# Side-chain choices for a minibinder against a Vibrio DUF2218 protein

The target is a DUF2218 domain-containing protein from Vibrio.

Target sequence: MIKLWANVETAKAEKYQTVMTRHFQRKVEVIWNENEACVYFPTGIGYLTVTDNLLQIRCESETEEKLKIVQSVLESHFHQFTHRENLALEWHTLK

Starting minibinder: DELEEMILALEFFLDMLRDLLREAAGDDDGYEERARYYERQIAKAERFLEEARERLRRERRARQ

Structure prediction before any mutation:
């Protein structure tokens, strides 16, 4: 598995987690575990975790090509719901 | 087959992008910029999808 993560500090962390997850849930399975939503995309898994004012977005997949698709889905939805705050995702590799 | 999985995933991604484009309508400042962003992402995904379909056709021919 190849893994990426991005952290975003915002007072609206829980709101963004909720609206993104609800949008994903229209088309894919979402499983909640406490403060984390696990989103099962066709080619990988996304995770949205909220702690206080921190939204952590993670994704994992078997190949870089598949991971890029999951990452792009997460970025496009993040852009849609957070555009008024001018937030950006900075992705880091996780071993 | 990995190429077949990639094609299905790209079709899924395109479907989601088209939903986002339709939902970008509104009266806020960022609507037109968001629409252009999604149009660019759709065009990029369409190019990747066509490339993946061509790669799959080549692999199937090579296996015969």
């Amino acid at each position: 598995m190849i893994k990426l993560w991005a952290n975003v500090e915002t007072a609206k962390a829980e709101k963004y987690q909720t609206v993104m997850t609800r949008h994903f849930q229209r088309k894919v399975e979402v499983i909640w575990n406490e403060n984390e939503a696990c989103v099962y995309f066709p080619t990988g898994i996304g995770y949205l975790t909220v702690t206080d004012n921190l939204l952590q977005i993670r994704c994992e997949s078997e190949t870089e090509e598949k991971l890029k698709i999951v990452q792009s889905v997460l970025e496009s939805h993040f852009h849609q719901f957070t555009h008024r705050e001018n937030l950006a995702l900075e992705w880091h590799t996780l071993k | 087959d990995e190429l077949e999985e990639m094609i299905l995933a790209l079709e899924f991604f395109l479907d989601m992008l088209r939903d986002l484009l339709r939902e970008a309508a509104g009266d806020d400042d960022g609507y037109e910029e968001r629409a252009r962003y999604y149009e660019r992402q759709i065009a990029k995904a369409e190019r990747f999808l066509e490339e993946a379909r061509e790669r799959l056709r080549r692999e199937r021919r090579a296996r015969q």

All structures here are computed, so every effect on binding is a prediction, not a measurement.

## The binder's helices and connecting loop

Binder A9 rests against target T43 and I69, while binder R34 hydrogen-bonds to target Q80 and touches H83. What do A9→G and R34→Q do together?

The design outperforms the start in silico and becomes the incumbent. G9 only grazes the target, while Q34 keeps arginine's partners and adds a hydrogen bond to target H79. That bond may help, but neither substitution is tested alone.

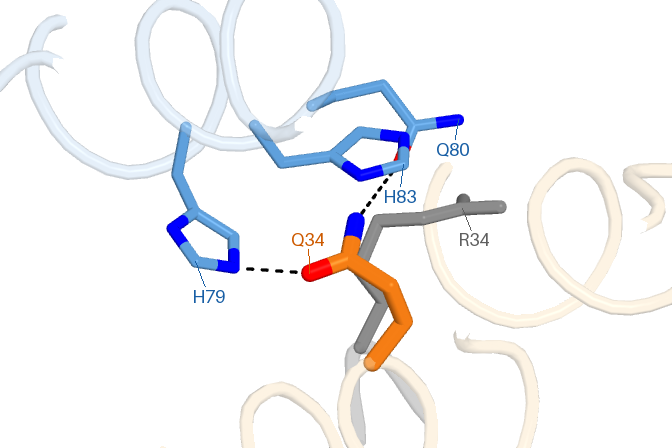
R34→Q beside target H79, Q80 and H83, with the old side chain gray, the new one orange and target residues blue. In every panel, a dashed line is a polar contact in that particular model; some don't hold up in repeat predictions, and the text doesn't count them.

In the binder's loop, D27 now forms a salt bridge with target R84. Does D27→S matter?

It is predicted to be tolerated, and the incumbent stays. Serine makes no lasting contact, suggesting that this particular bridge contributes little.

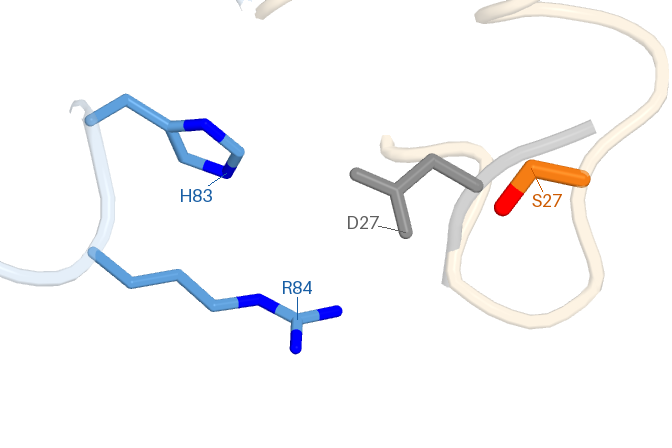
D27→S near target H83 and R84.

Binder G9 brushes target P42, T43 and I69, and binder L20 lies against target H23, S76, H77 and Q80. How do G9→Y and L20→Y fare?

They underperform in silico and are dropped. Y9 meets target V28, F41, P42 and V73, while Y20 hydrogen-bonds to target H77 but leaves H23 and S76. The binder shifts, and its E5 loses a salt bridge to target K66. Bulk at position 9 may force the move, though Y20 could also contribute.

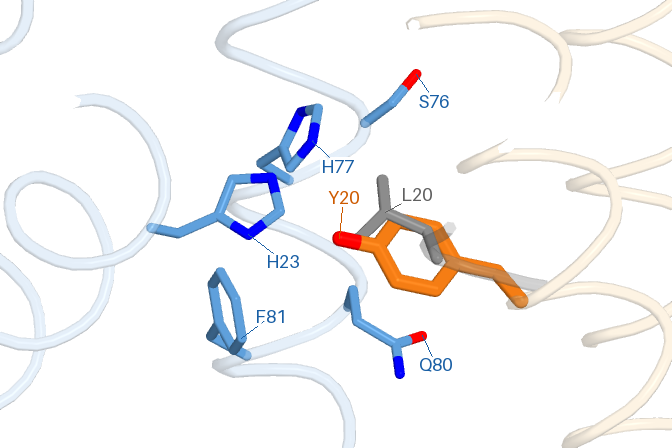
L20→Y among target H23, S76, H77 and Q80.

## The middle of the first helix

Binder F13 sits against target S72 and V73. What follows from F13→H?

This substitution is predicted to be advantageous and is carried forward. Histidine touches the same residues, so the contacts do not explain the gain. A smaller, more polar ring may better suit the neighborhood of a serine.

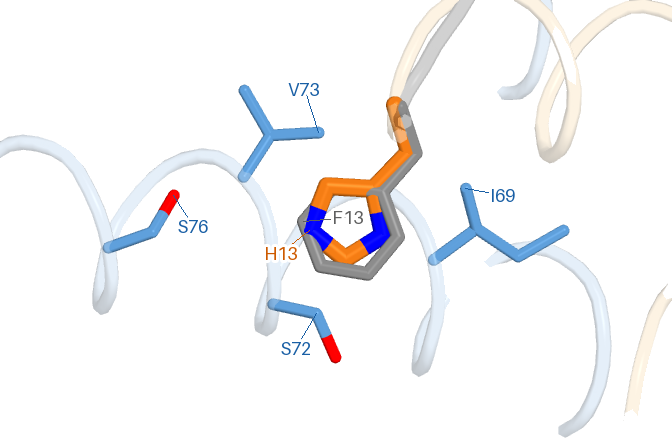
F13→H beside target I69, S72, V73 and S76.

Binder M16 touches target H23, F24 and H77, and one turn away L20 meets target H23, S76, H77 and Q80. What happens with M16→W and L20→F?

The pair outperforms the incumbent in silico, and both are kept. W16 retains methionine's partners and also reaches target K27, F41 and V73, while F20 lies against target H23, H77 and Q80. Broad rings plausibly fill this aromatic-rich surface better, although their separate contributions are unknown.

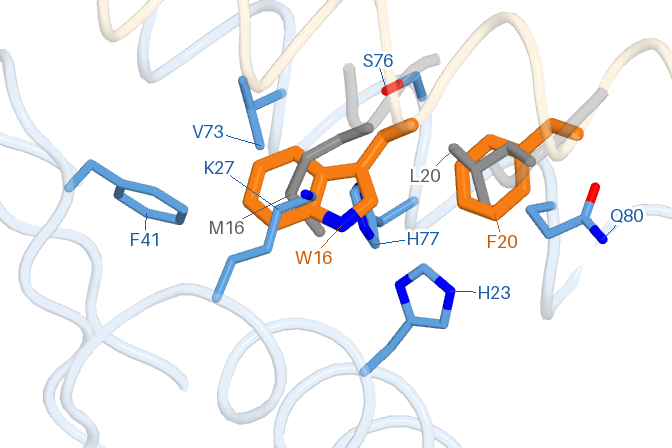
M16→W and L20→F among target H23, K27, F41, V73, H77 and Q80.

## Contacts around target K66 and Q80

Binder M6 contacts target E65, K66 and I69. On the second helix, binder Y38 leans on target H79 and Q80, hydrogen-bonding to the latter's side chain and backbone. What is the effect of M6→F with Y38→E?

The combination is predicted to be severely damaging and is discarded. No reliable bound arrangement emerges, so new contacts cannot be read. Crowding at position 6 and trading a ring for a charge at 38 are both possible causes.

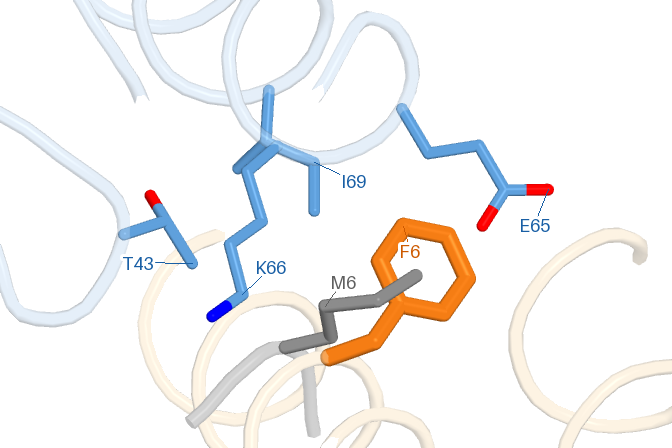
M6→F with target T43, E65, K66 and I69.

Binder E5 forms a salt bridge with target K66, whereas binder R22 has no consistent target partner. How do E5→Q and R22→S compare with the incumbent?

They perform about equally in silico and are not adopted. Q5 hydrogen-bonds to target K66, and S22 remains unengaged. A neutral polar partner apparently serves this lysine adequately.

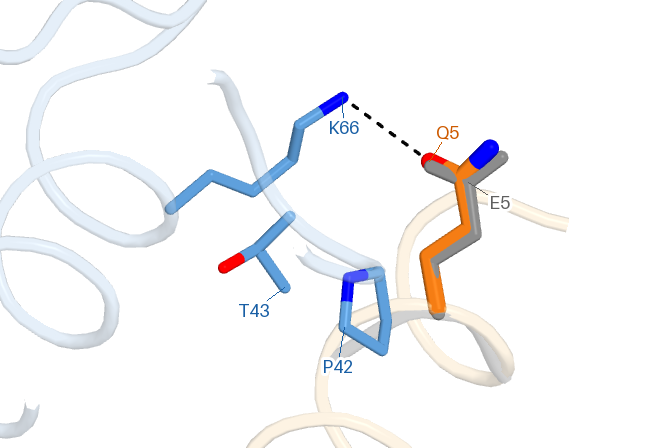
E5→Q near target P42, T43 and K66.

Binder E2 hydrogen-bonds to target T63 and touches K66, close to the like-charged E65. What if E2→D accompanies E5→Q, which removes the charge paired with target K66?

Both are predicted to be tolerated, leaving the incumbent in place. D2 forms a salt bridge with target K66, and Q5 hydrogen-bonds to it. However, D2 loses the bond to target T63 and approaches the negative E62, so gains and losses may cancel.

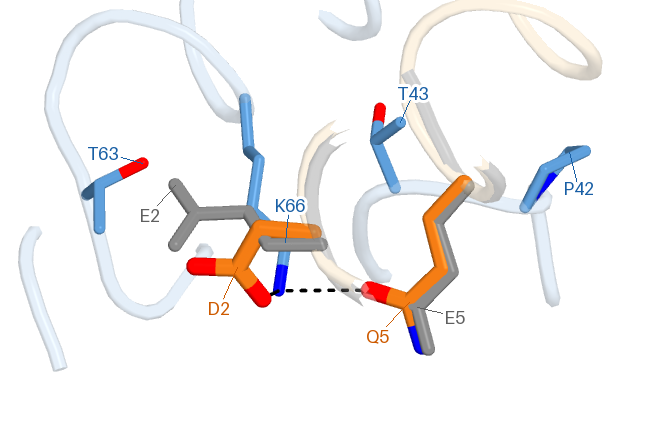
E2→D and E5→Q near target P42, T43, T63 and K66.

Binder W16 spans target H23, F24, K27, F41, V73 and H77, while binder Y38 engages target H79 and Q80. Where do W16→Y and Y38→P lead?

This design underperforms by a wide margin in silico and is set aside. Y16 hydrogen-bonds to the backbone of target F24 but misses F41. P38 merely touches target Q80, without tyrosine's hydrogen bonds or H79 contact. Proline may also distort the second helix, though the blame cannot be divided.

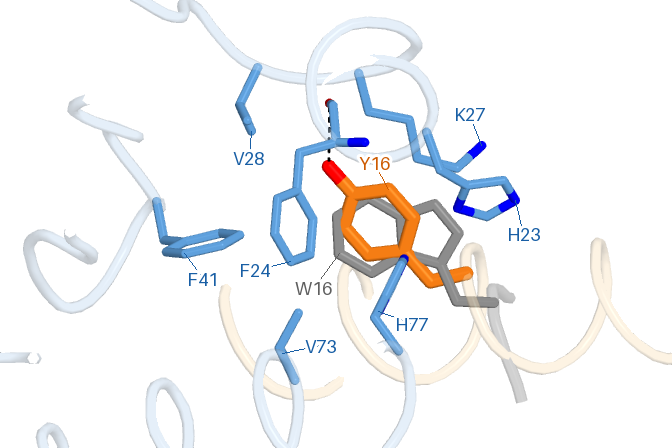
W16→Y among target H23, F24, K27, F41, V73 and H77.

Binder E2 hydrogen-bonds to target T63, and binder Y38 to target Q80. What comes of E2→D with Y38→F?

Predicted binding hardly changes, and the incumbent stands. D2 pairs with target K66, while F38 still rests on target H79 and Q80 without hydrogen bonds. The ring therefore seems more important than the hydroxyl.

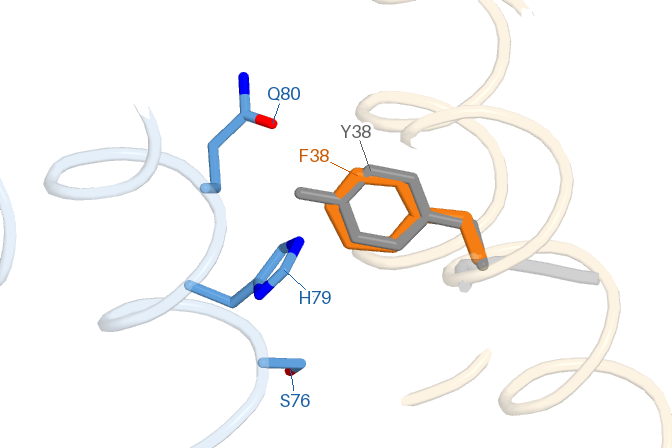
Y38→F beside target S76, H79 and Q80.

What does E2→D do alone, shortening the binder side chain beside target T63, E65 and K66?

It is neutral in silico and is not kept. Aspartate gains a salt bridge to target K66 and avoids E65 but gives up the T63 hydrogen bond, apparently an even exchange.

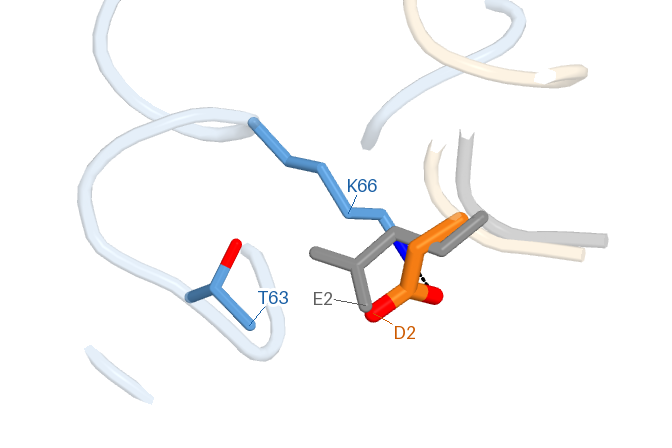
E2→D near target T63 and K66.

## Packing along both helices

Binder E2 lies by target T63, E65 and K66, and binder W16 covers the patch around target F24, F41 and H77. How does a design with E2→H and W16→T perform?

It underperforms the incumbent in silico and is rejected. H2 touches target T63 and K66 and hydrogen-bonds to E65, but T16 reaches only target H77. Lost packing at position 16 is the likelier cause, although it is not isolated.

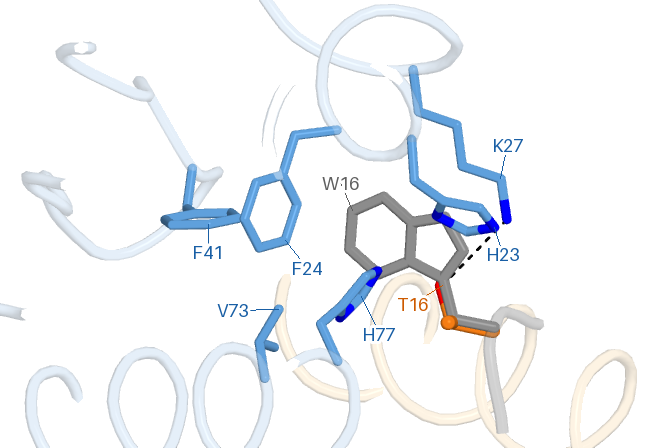
W16→T among target H23, F24, K27, F41, V73 and H77.

Binder L10 contacts target I69, and binder Y37 meets target S76 and H79. What results from L10→G and Y37→F?

Together they are predicted to be damaging, so neither is retained. G10 scarcely reaches target I69, and F37 keeps target H79 but loses S76. Either loss could matter, and glycine may also loosen the helix.

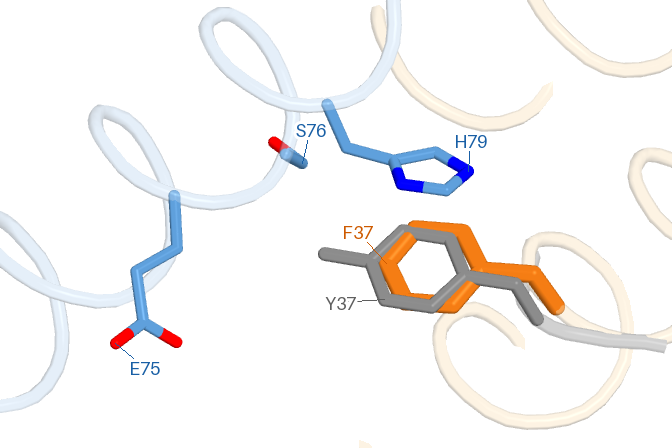
Y37→F beside target E75, S76 and H79.

Binder W16 and F20 share target H23 and H77, with the former extending to target F41 and the latter to Q80. What about W16→F with F20→N?

Heavy damage to binding is predicted, and the incumbent remains. F16 keeps tryptophan's partners except target F41. N20 hydrogen-bonds to target H23 and touches Q80 but leaves H77. Reduced nonpolar coverage across both positions probably outweighs the new bond.

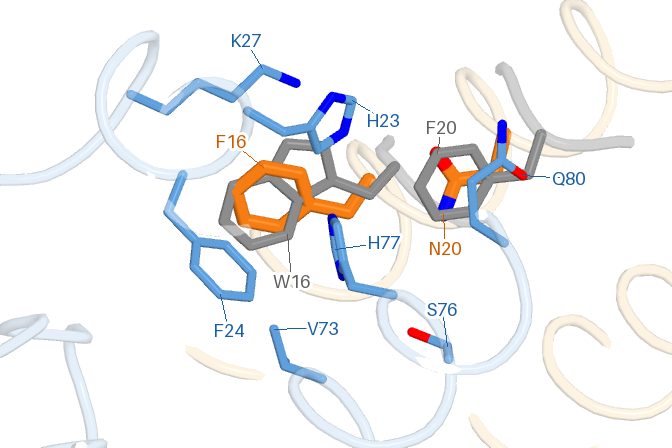
W16→F and F20→N among target H23, F24, K27, V73, H77 and Q80.

On the second helix, binder F48 rests against target E65 and I69. Does F48→H make a difference?

The substitution is predicted to be tolerated but is not adopted. H48 keeps only target I69, suggesting that its contact with E65 is dispensable.

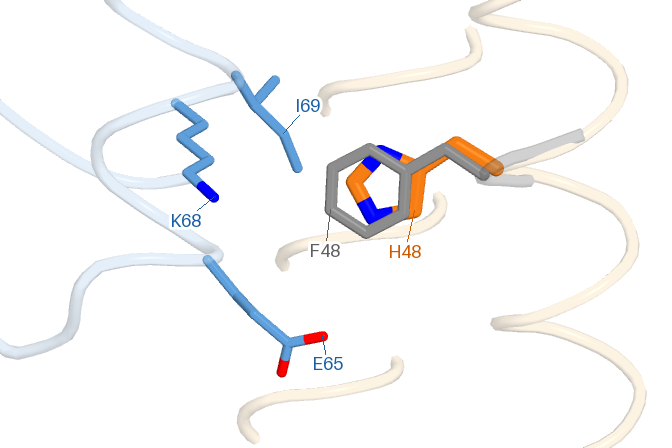
F48→H near target E65, K68 and I69.

Binder E5 pairs with target K66, and binder Y38 hydrogen-bonds to target Q80. How do E5→Q and Y38→F behave together?

The design roughly matches the incumbent in silico and does not replace it. Q5 hydrogen-bonds to target K66, and F38 stays against target H79 and Q80. Neither the charge nor the hydroxyl appears essential.

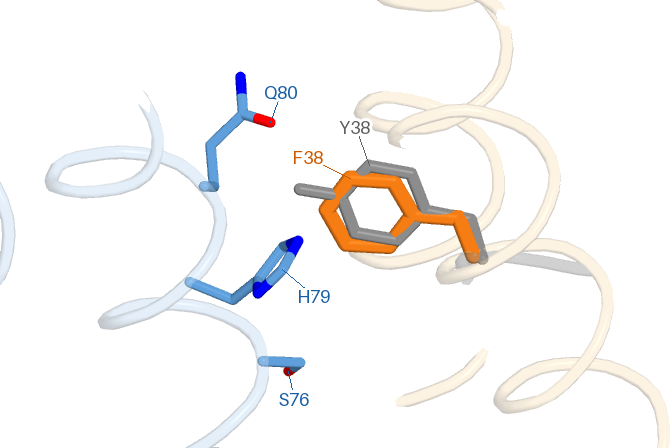
Y38→F with target S76, H79 and Q80.

## The whole interface

The best design carries A9→G, F13→H, M16→W, L20→F and R34→Q. It far outperforms the start in silico, and its interface is modeled with confidence.

Final sequence: DELEEMILGLEFHLDWLRDFLREAAGDDDGYEEQARYYERQIAKAERFLEEARERLRRERRARQ

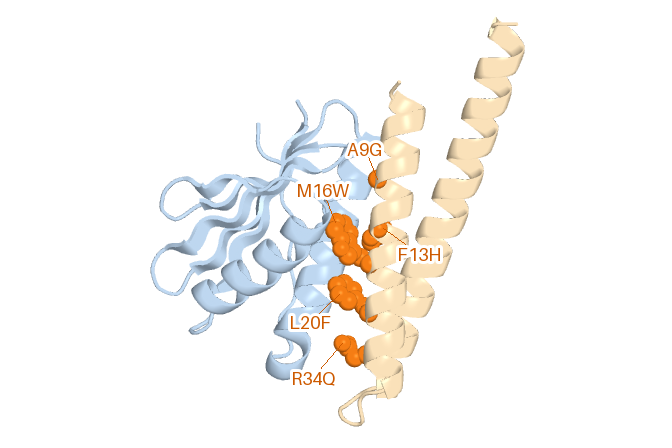
The final complex, with the target pale blue, the binder pale orange and side chains that differ from the start as orange spheres.

The predictions favor large rings at the center of the binder's first helix: tryptophan at 16, reaching target F24, F41 and V73, and phenylalanine at 20, against target H23, H77 and Q80. Histidine is preferred to phenylalanine at 13, the only gain traced to a single substitution. Glycine at 9 and glutamine at 34 are favored as a pair. At 38, either tyrosine or phenylalanine supplies a ring against target H79 and Q80. Binder positions 2, 5, 22, 27 and 48 accept some polar replacements with little predicted change.

The predictions argue against shrinking binder residues 10, 16 or 20, enlarging 6 or 9 to an aromatic ring, and placing glutamate or proline at 38. Each warning comes from paired substitutions, so it is less certain for any single position. Overall, they favor preserving close packing across both helices over adding peripheral salt bridges.